# Refining a nanobody against a Lokiarchaeota AbrB/MazE/SpoVT protein

Target sequence: MKDIVFLSVDSSGVLGFSIKQNVLDTLQLKWKELIEIEIFKEYKGQASFVLLRKIRKFGSSFGVSIPKKLVKELNFKKDESLQVDLRKPS

Starting nanobody (VHH) sequence: EVQLVESGGGVVQPGGSLRLSCVASRITSSDDDFAWYRQTPGNQRDWLATILEGGIRVYADSVKGRFTVSRDNAKNTVYLQMNSLRPEDTALYYCRDEENSYWGQGTLVTVSS

Predicted starting complex, target first:
């Protein structure tokens, strides 16, 4: 499912984004399960890259964190919007 | 000087699997990022997958779900497990230590019936 998400910081200082409940329901995914995320930002000569992340509590909802190494390398910022494609892992 | 040696390439039928290995000639930092690339004739090397510090794995969309990068630090070895291989996966495969920009010599994978 393609979406635009906004980066935020949780109470422990971790940068990530919330995933809408209707998206999780459509993908048949829940808390503690893995979600596949394609992020449309250039990485190593590719227009996008794919991560597999565990769905966690994020604020008052569910979401995922972005690995700190990638936050640094790609200069991700709070309130930045990202184009993503959210998928059930195969 | 660090040298990387890829192995595990060969000829396989479409739908088959191969596991590539990349062995460092001396201990590299366990916090180095390692990546796999491939190259076809007349084209630049294409990034496929990276294993970051802490074991986080990042993939190009073209290989996500078919390829898995992993590492065994005790053996100074990085692996690429390739499943559901297709003819377009035919290429010379390289590993790279991204932190120190070292490349291996490459290992050839041929996918044909």
């Amino acid at each position: 499912m393609k979406d635009i998400v906004f980066l935020s910081v949780d109470s422990s200082g971790v940068l990530g984004f919330s995933i809408k409940q209707n998206v999780l329901d459509t993908l048949q995914l829940k808390w503690k399960e893995l979600i596949e995320i394609e992020i449309f930002k250039e990485y190593k000569g590719q227009a996008s890259f794919v991560l597999l992340r565990k769905i966690r509590k994020f604020g008052s909802s569910f979401g995922v964190s972005i690995p700190k190494k990638l936050v640094k390398e790609l200069n991700f910022k709070k309130d930045e919007s990202l184009q993503v494609d959210l998928r059930k892992p195969s | 000087e660090v040298q990387l040696v890829e192995s595990g390439g060969g000829v396989v039928q479409p739908g088959g699997s191969l596991r590539l290995s990349c062995v460092a000639s001396r201990i590299t930092s366990s916090d180095d990022d390692f990546a796999w690339y491939r190259q076809t004739p007349g084209n630049q090397r294409d990034w496929l997958a990276t294993i970051l510090e802490g074991g986080i794995r990042v993939y190009a969309d073209s290989v996500k779900g078919r390829f898995t990068v992993s590492r065994d630090n005790a053996k100074n070895t990085v692996y690429l497990q390739m499943n559901s291989l297709r003819p377009e996966d035919t290429a010379l495969y390289y590993c790279r230590d991204e932190e120190n920009s070292y490349w291996g010599q490459g290992t050839l994978v041929t996918v044909s019936s």

The target was an AbrB/MazE/SpoVT family DNA-binding domain-containing protein from a Candidatus Lokiarchaeota archaeon. Its site comprised strand residues E36, E38, F49 to R53 and R87, loop residues Y43, K44, Q46, S48 and P67, and helix residues K69 and L70. Numbering is sequential along each chain and follows no antibody scheme.

At the start, the binder's framework W47 lay against target Y43, K44, Q46 and F49, while framework D61 and K64 formed salt bridges with target R87 and E36. CDR2 supplied hydrophobic contacts, and acidic residues in CDR1 and CDR3 paired with target lysines.

All structures and outcomes here were computed, and none was confirmed by experiment. Each round was built on and compared with the baseline, the best design up to that point.

## Round 1: G55N and E98D

The G55N/E98D variant was predicted to bind better and became the baseline. Binder position 55, in CDR2, had no consistent target contact as either residue. In CDR3, D98 kept the salt bridge that E98 had made with target K44. A shorter acid may hold that pairing with less flexibility, but neither replacement could be credited separately.

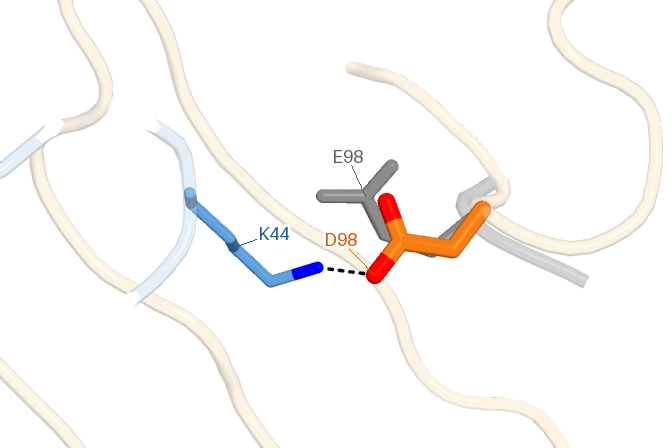
E98D beside target K44, with the old side chain gray, the new one orange and the target blue. Each close-up shows one of several predicted models, with close polar atoms joined by dashes; the text follows the consensus of the predictions, so the two can differ.

## Round 2: V58P

With V58P, predicted binding deteriorated sharply. The binder's V58, in CDR2, had nestled against target Y43, F49 and L51, whereas the variant had no reliable pose. Proline probably fitted this hydrophobic patch poorly. It also constrains the backbone, which may have disturbed the main-chain hydrogen bond between neighboring binder Y59 and target V50.

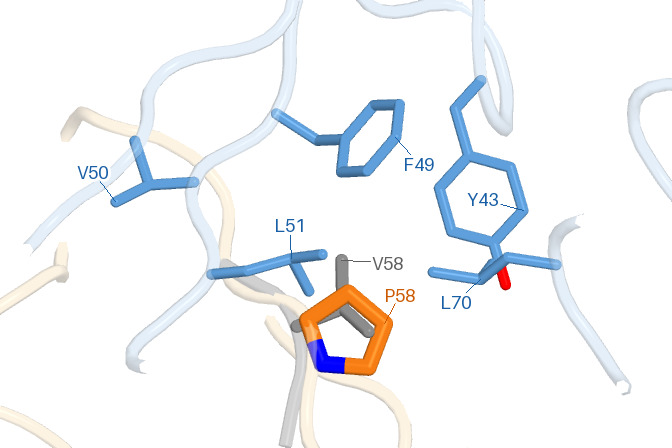
V58P with target Y43, F49, V50, L51 and L70.

## Round 3: V58P and S101G

In the V58P/S101G variant, the modelled association was far weaker than in the baseline, and no dependable complex emerged. The binder's S101, in CDR3, had made no lasting target contact. V58P had been enough on its own to cause such a loss, and glycine offered no rescue.

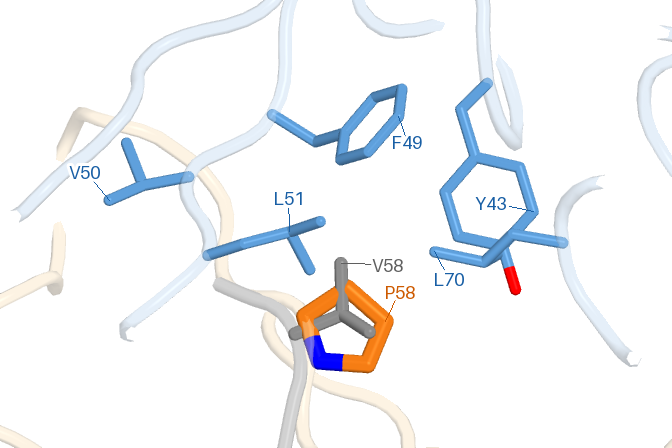
V58P near target Y43, F49, V50, L51 and L70.

## Round 4: T28S

As for T28S, predicted binding was essentially unaffected, and the baseline stayed. This CDR1 position had no regular contact with the target before or after losing its methyl group. Elsewhere, binder A60 came to rest against target Q46, with no evident benefit.

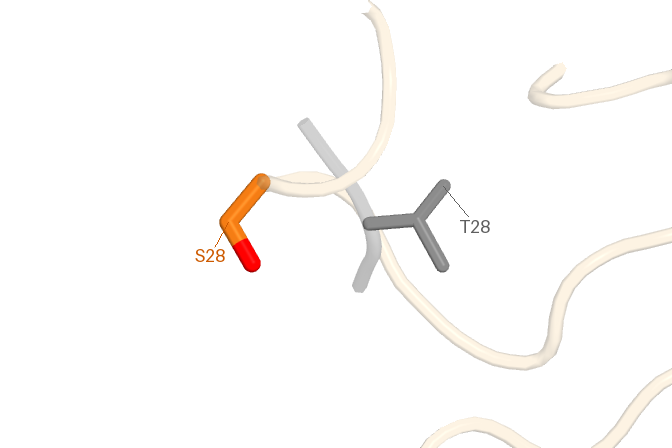
T28S, with no target residue close enough to be drawn.

## Round 5: D31E and V58P

With D31E and V58P in place, the binder was expected to hold the target much more loosely. D31, in CDR1, had only grazed target K69. A longer acid might reach a lysine more easily, but the variant had no trustworthy pose in which to check this, and V58P could account for the loss.

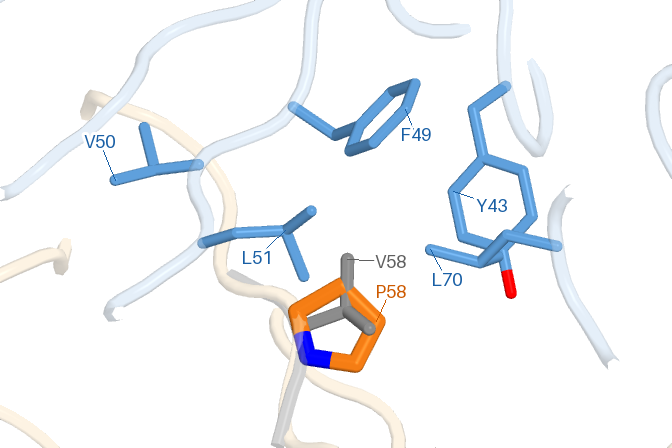
V58P overlaid on the baseline pose, with target Y43, F49, V50, L51 and L70.

## Round 6: T28S and V58P

The T28S/V58P variant was predicted to bind far worse and was dropped. Its position on the target was uncertain. Since T28S alone had been neutral, the likely cause was again the loss of binder V58 from the hydrophobic patch.

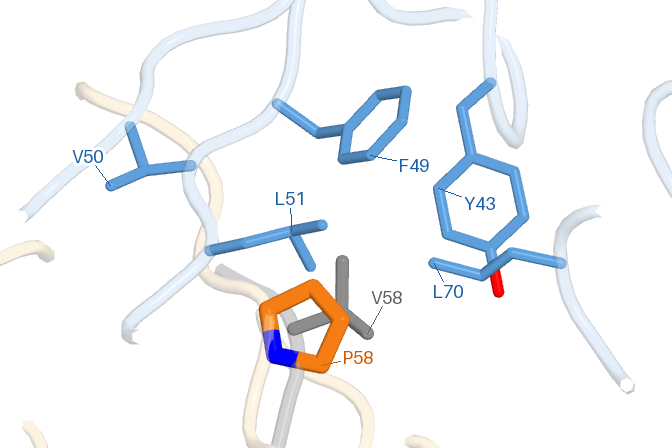
V58P shown with target Y43, F49, V50, L51 and L70.

## Round 7: D32N and D33T

With D32N and D33T, predicted binding improved, and both CDR1 replacements joined the baseline. Binder position 32 had no stable target contact in either form. D33 had formed a salt bridge with target K69 but also sat near the like charge of target E73. T33 only brushed K69, and binder L52 gained contact with target P67.

Relief of the repulsion may have outweighed the lost salt bridge, although the two replacements were not tested apart.

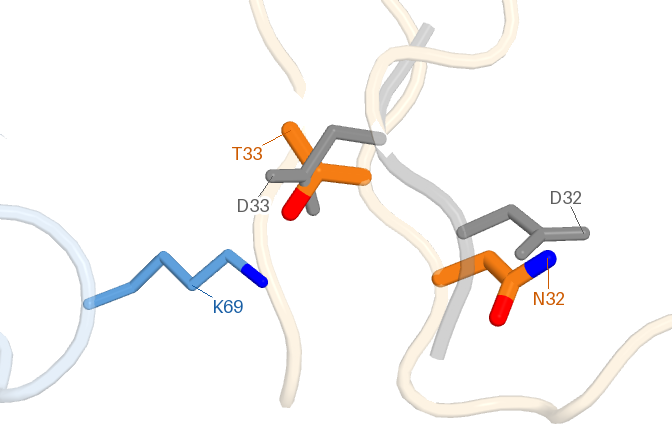
D33T and D32N with target K69.

## Round 8: E53W and D98T

In the E53W/D98T variant, the predicted interaction was much weaker than in the baseline, with no credible pose. The binder's E53, in CDR2, had lacked a consistent target contact, while D98 had paired with target K44. Threonine cannot form that salt bridge, and the bulky tryptophan may have been hard to accommodate. Either could have been responsible.

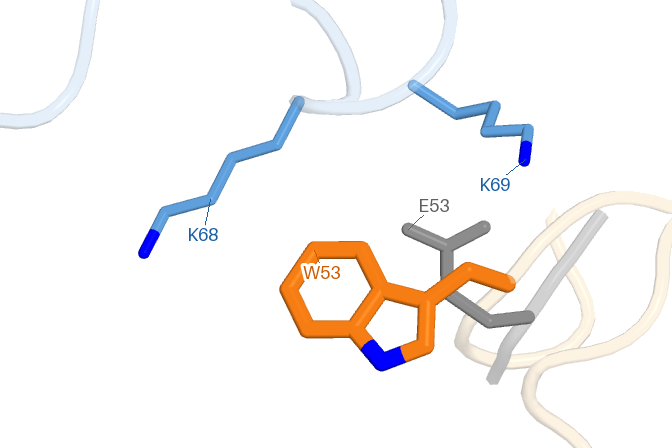
E53W overlaid on the baseline pose, with target K68 and K69.

## Round 9: V58N

Under V58N, predicted binding suffered badly, and the binder could not be placed reliably. In this baseline, V58 had rested on target Y43 and F49. Asparagine is close to valine in size, but its polar amide is costly to bury against aromatic rings. Together with the proline result, this suggested a need for a nonpolar side chain on an undistorted backbone.

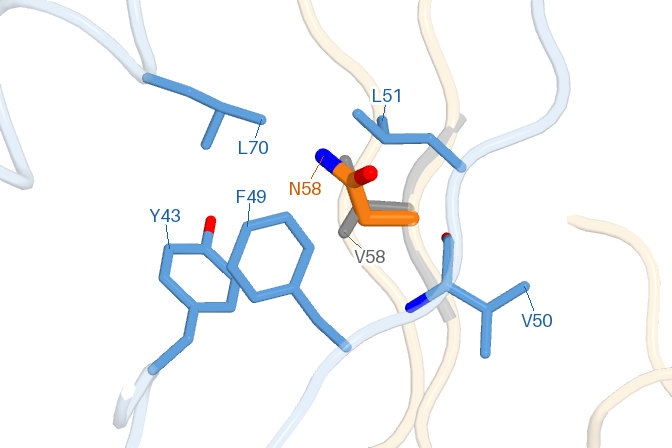
V58N overlaid on the baseline pose, with target Y43, F49, V50, L51 and L70.

## Round 10: I56E and D98S

Once I56E and D98S were introduced, the binder was predicted to grip the target far more loosely. No dependable pose remained. The binder's I56, in CDR2, had leaned on target P67, a nonpolar contact ill suited to glutamate, and serine removed the charge facing target K44. Their shares of the loss could not be separated.

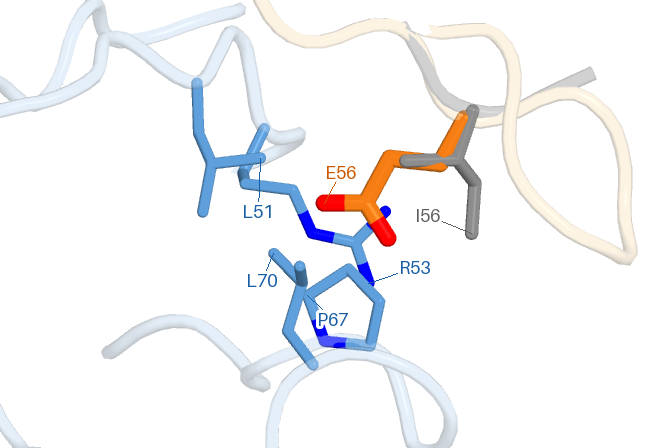
I56E overlaid on the baseline pose, with target L51, R53, P67 and L70.

## Round 11: T33H and D98Q

The T33H/D98Q variant was computed to bind far worse and was set aside. It gave no reliable complex. Histidine added bulk where binder T33 had just skimmed target K69. Glutamine can hydrogen-bond to a lysine but lacks the charge that D98 had offered target K44, making this a plausible, though unisolated, cause.

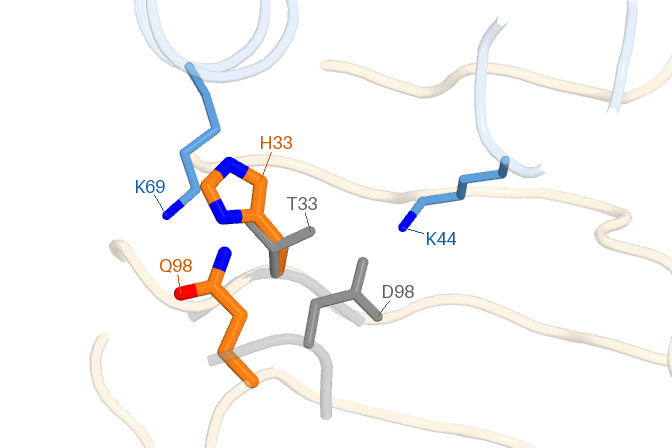
D98Q and T33H overlaid on the baseline pose, with target K44 and K69.

## Round 12: E53K and Y59F

With E53K and Y59F, predicted binding remained about the same, so neither was kept. Binder position 53 still had no persistent target contact despite its reversed charge, and binder T33 settled more fully against target K69. In CDR2, F59 preserved the hydrogen bond that Y59 had made with target V50. That bond joins the two backbones and does not use tyrosine's hydroxyl.

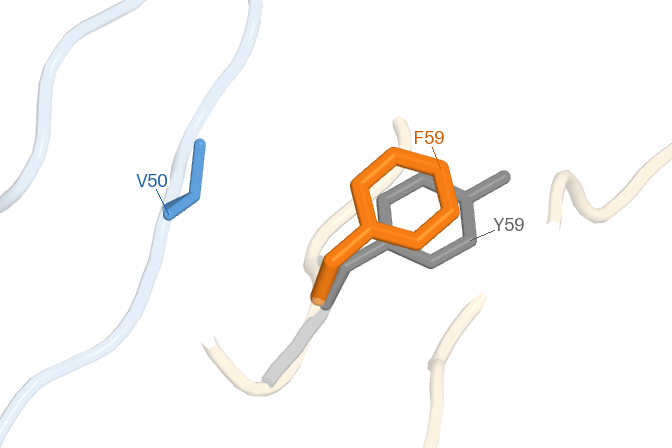
Y59F beside target V50.

## Round 13: E99T

In the E99T variant, the modelled association was stronger than in the baseline, and the replacement was carried forward. The binder's E99, in CDR3, had formed a salt bridge with target K69, whereas T99 made only glancing contact. The contacts did not explain the gain. Exposed salt bridges often yield little once the cost of shedding water is paid, which may also have applied in round 7.

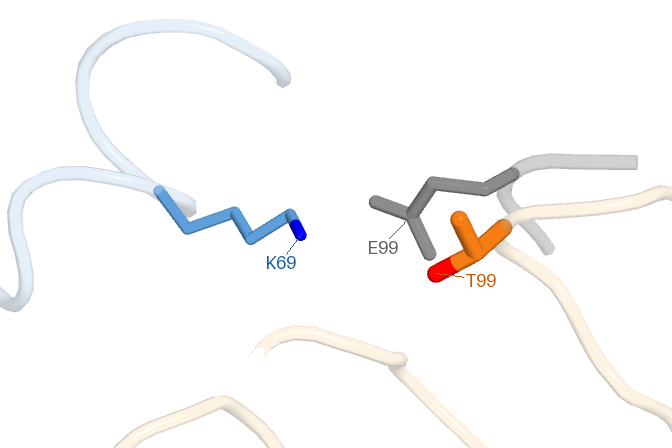
E99T beside target K69.

## Round 14: I56S and D98N

For I56S with D98N, predicted binding fell steeply, and no convincing pose was found. Serine took away most of the nonpolar surface that binder I56 had presented to target P67. Asparagine kept the shape of D98 but not its charge toward target K44. Every variant that neutralized position 98 had fared badly, though always with a second replacement.

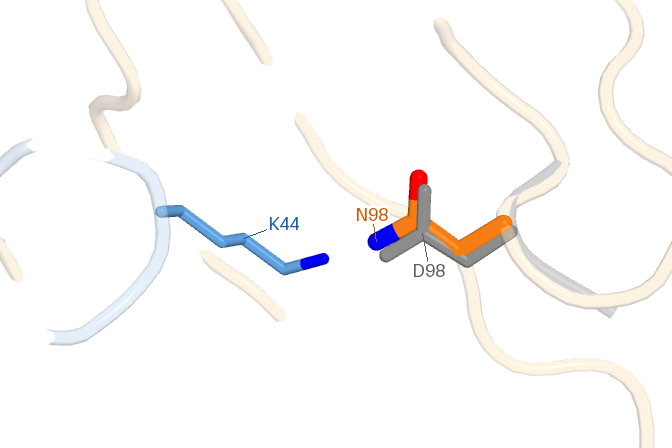
D98N overlaid on the baseline pose, with target K44.

## Round 15: L52F

With L52F installed, the binder was expected to hold the target about as before, and the baseline was retained. The binder's L52, in CDR2, had touched target K69 and L70. F52 kept both and also reached target Y43 and E73, while binder T50 packed against target Y43 and binder V58 against target L70. The ring apparently had room, but more contacts brought no predicted advantage.

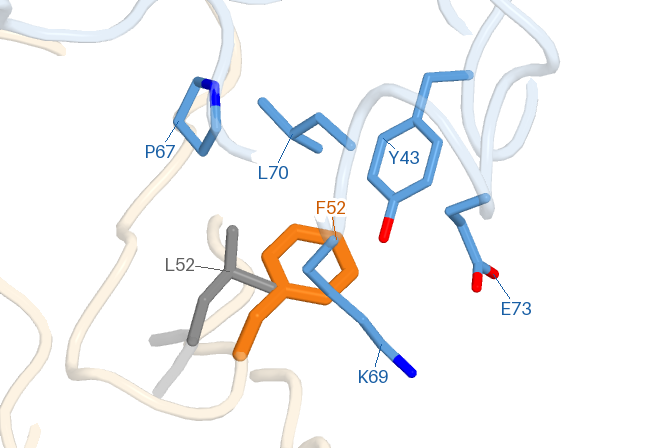
L52F with target Y43, P67, K69, L70 and E73.

## Round 16: I56M

The I56M variant was predicted to bind far worse and was discarded. Binder M56 still touched target P67 and extended to target R53, but a hydrogen bond from binder T50 to target Y43 disappeared. The longer, unbranched side chain may have shifted CDR2. Because methionine is also nonpolar, isoleucine's shape appeared to matter.

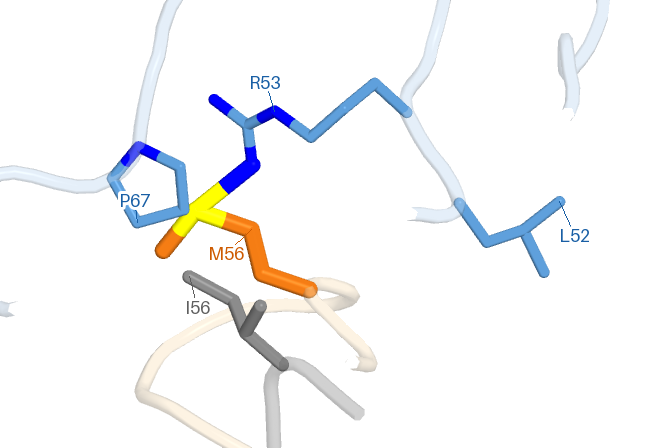
I56M with target L52, R53 and P67.

## The resulting design

The best design came from round 13 and carried D32N, D33T, G55N, E98D and E99T. It had a confidently modelled interface and was predicted to bind far better than the starting nanobody.

Final sequence: EVQLVESGGGVVQPGGSLRLSCVASRITSSDNTFAWYRQTPGNQRDWLATILEGNIRVYADSVKGRFTVSRDNAKNTVYLQMNSLRPEDTALYYCRDDTNSYWGQGTLVTVSS

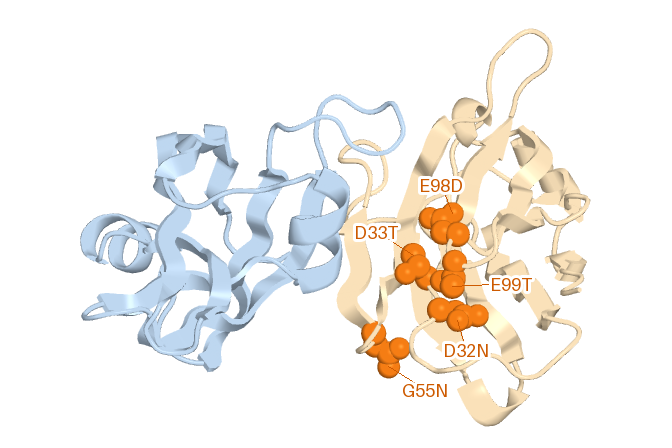
The whole final complex, with the target pale blue, the binder pale orange and side chains that differ from the start as orange spheres.

## What this target wants from a binder

The predictions favor a closely fitted hydrophobic core: binder V58 on target Y43 and F49, binder I56 on target P67, and leucine or phenylalanine at binder position 52 against target K69 and L70. Binder position 59 bonds to target V50 through its backbone and tolerated phenylalanine.

The final model also relies on binder W47 over the target's Y43 to F49 stretch, the hydrogen bond from binder T50 to target Y43, and salt bridges from binder D61 and K64 to target R87 and E36. These binder positions were never varied, so their importance is inferred from contacts alone.

The two target lysines appear to differ. Facing K44, the predictions favor an acid at binder position 98, with aspartate in the best design. Near K69, they favor small, neutral threonines at binder positions 33 and 99 over the original acids, most clearly at 99.

They argue against proline or asparagine at binder position 58 and methionine at 56. On the weaker evidence of paired replacements, they also discourage polar residues at 56 and loss of the negative charge at 98.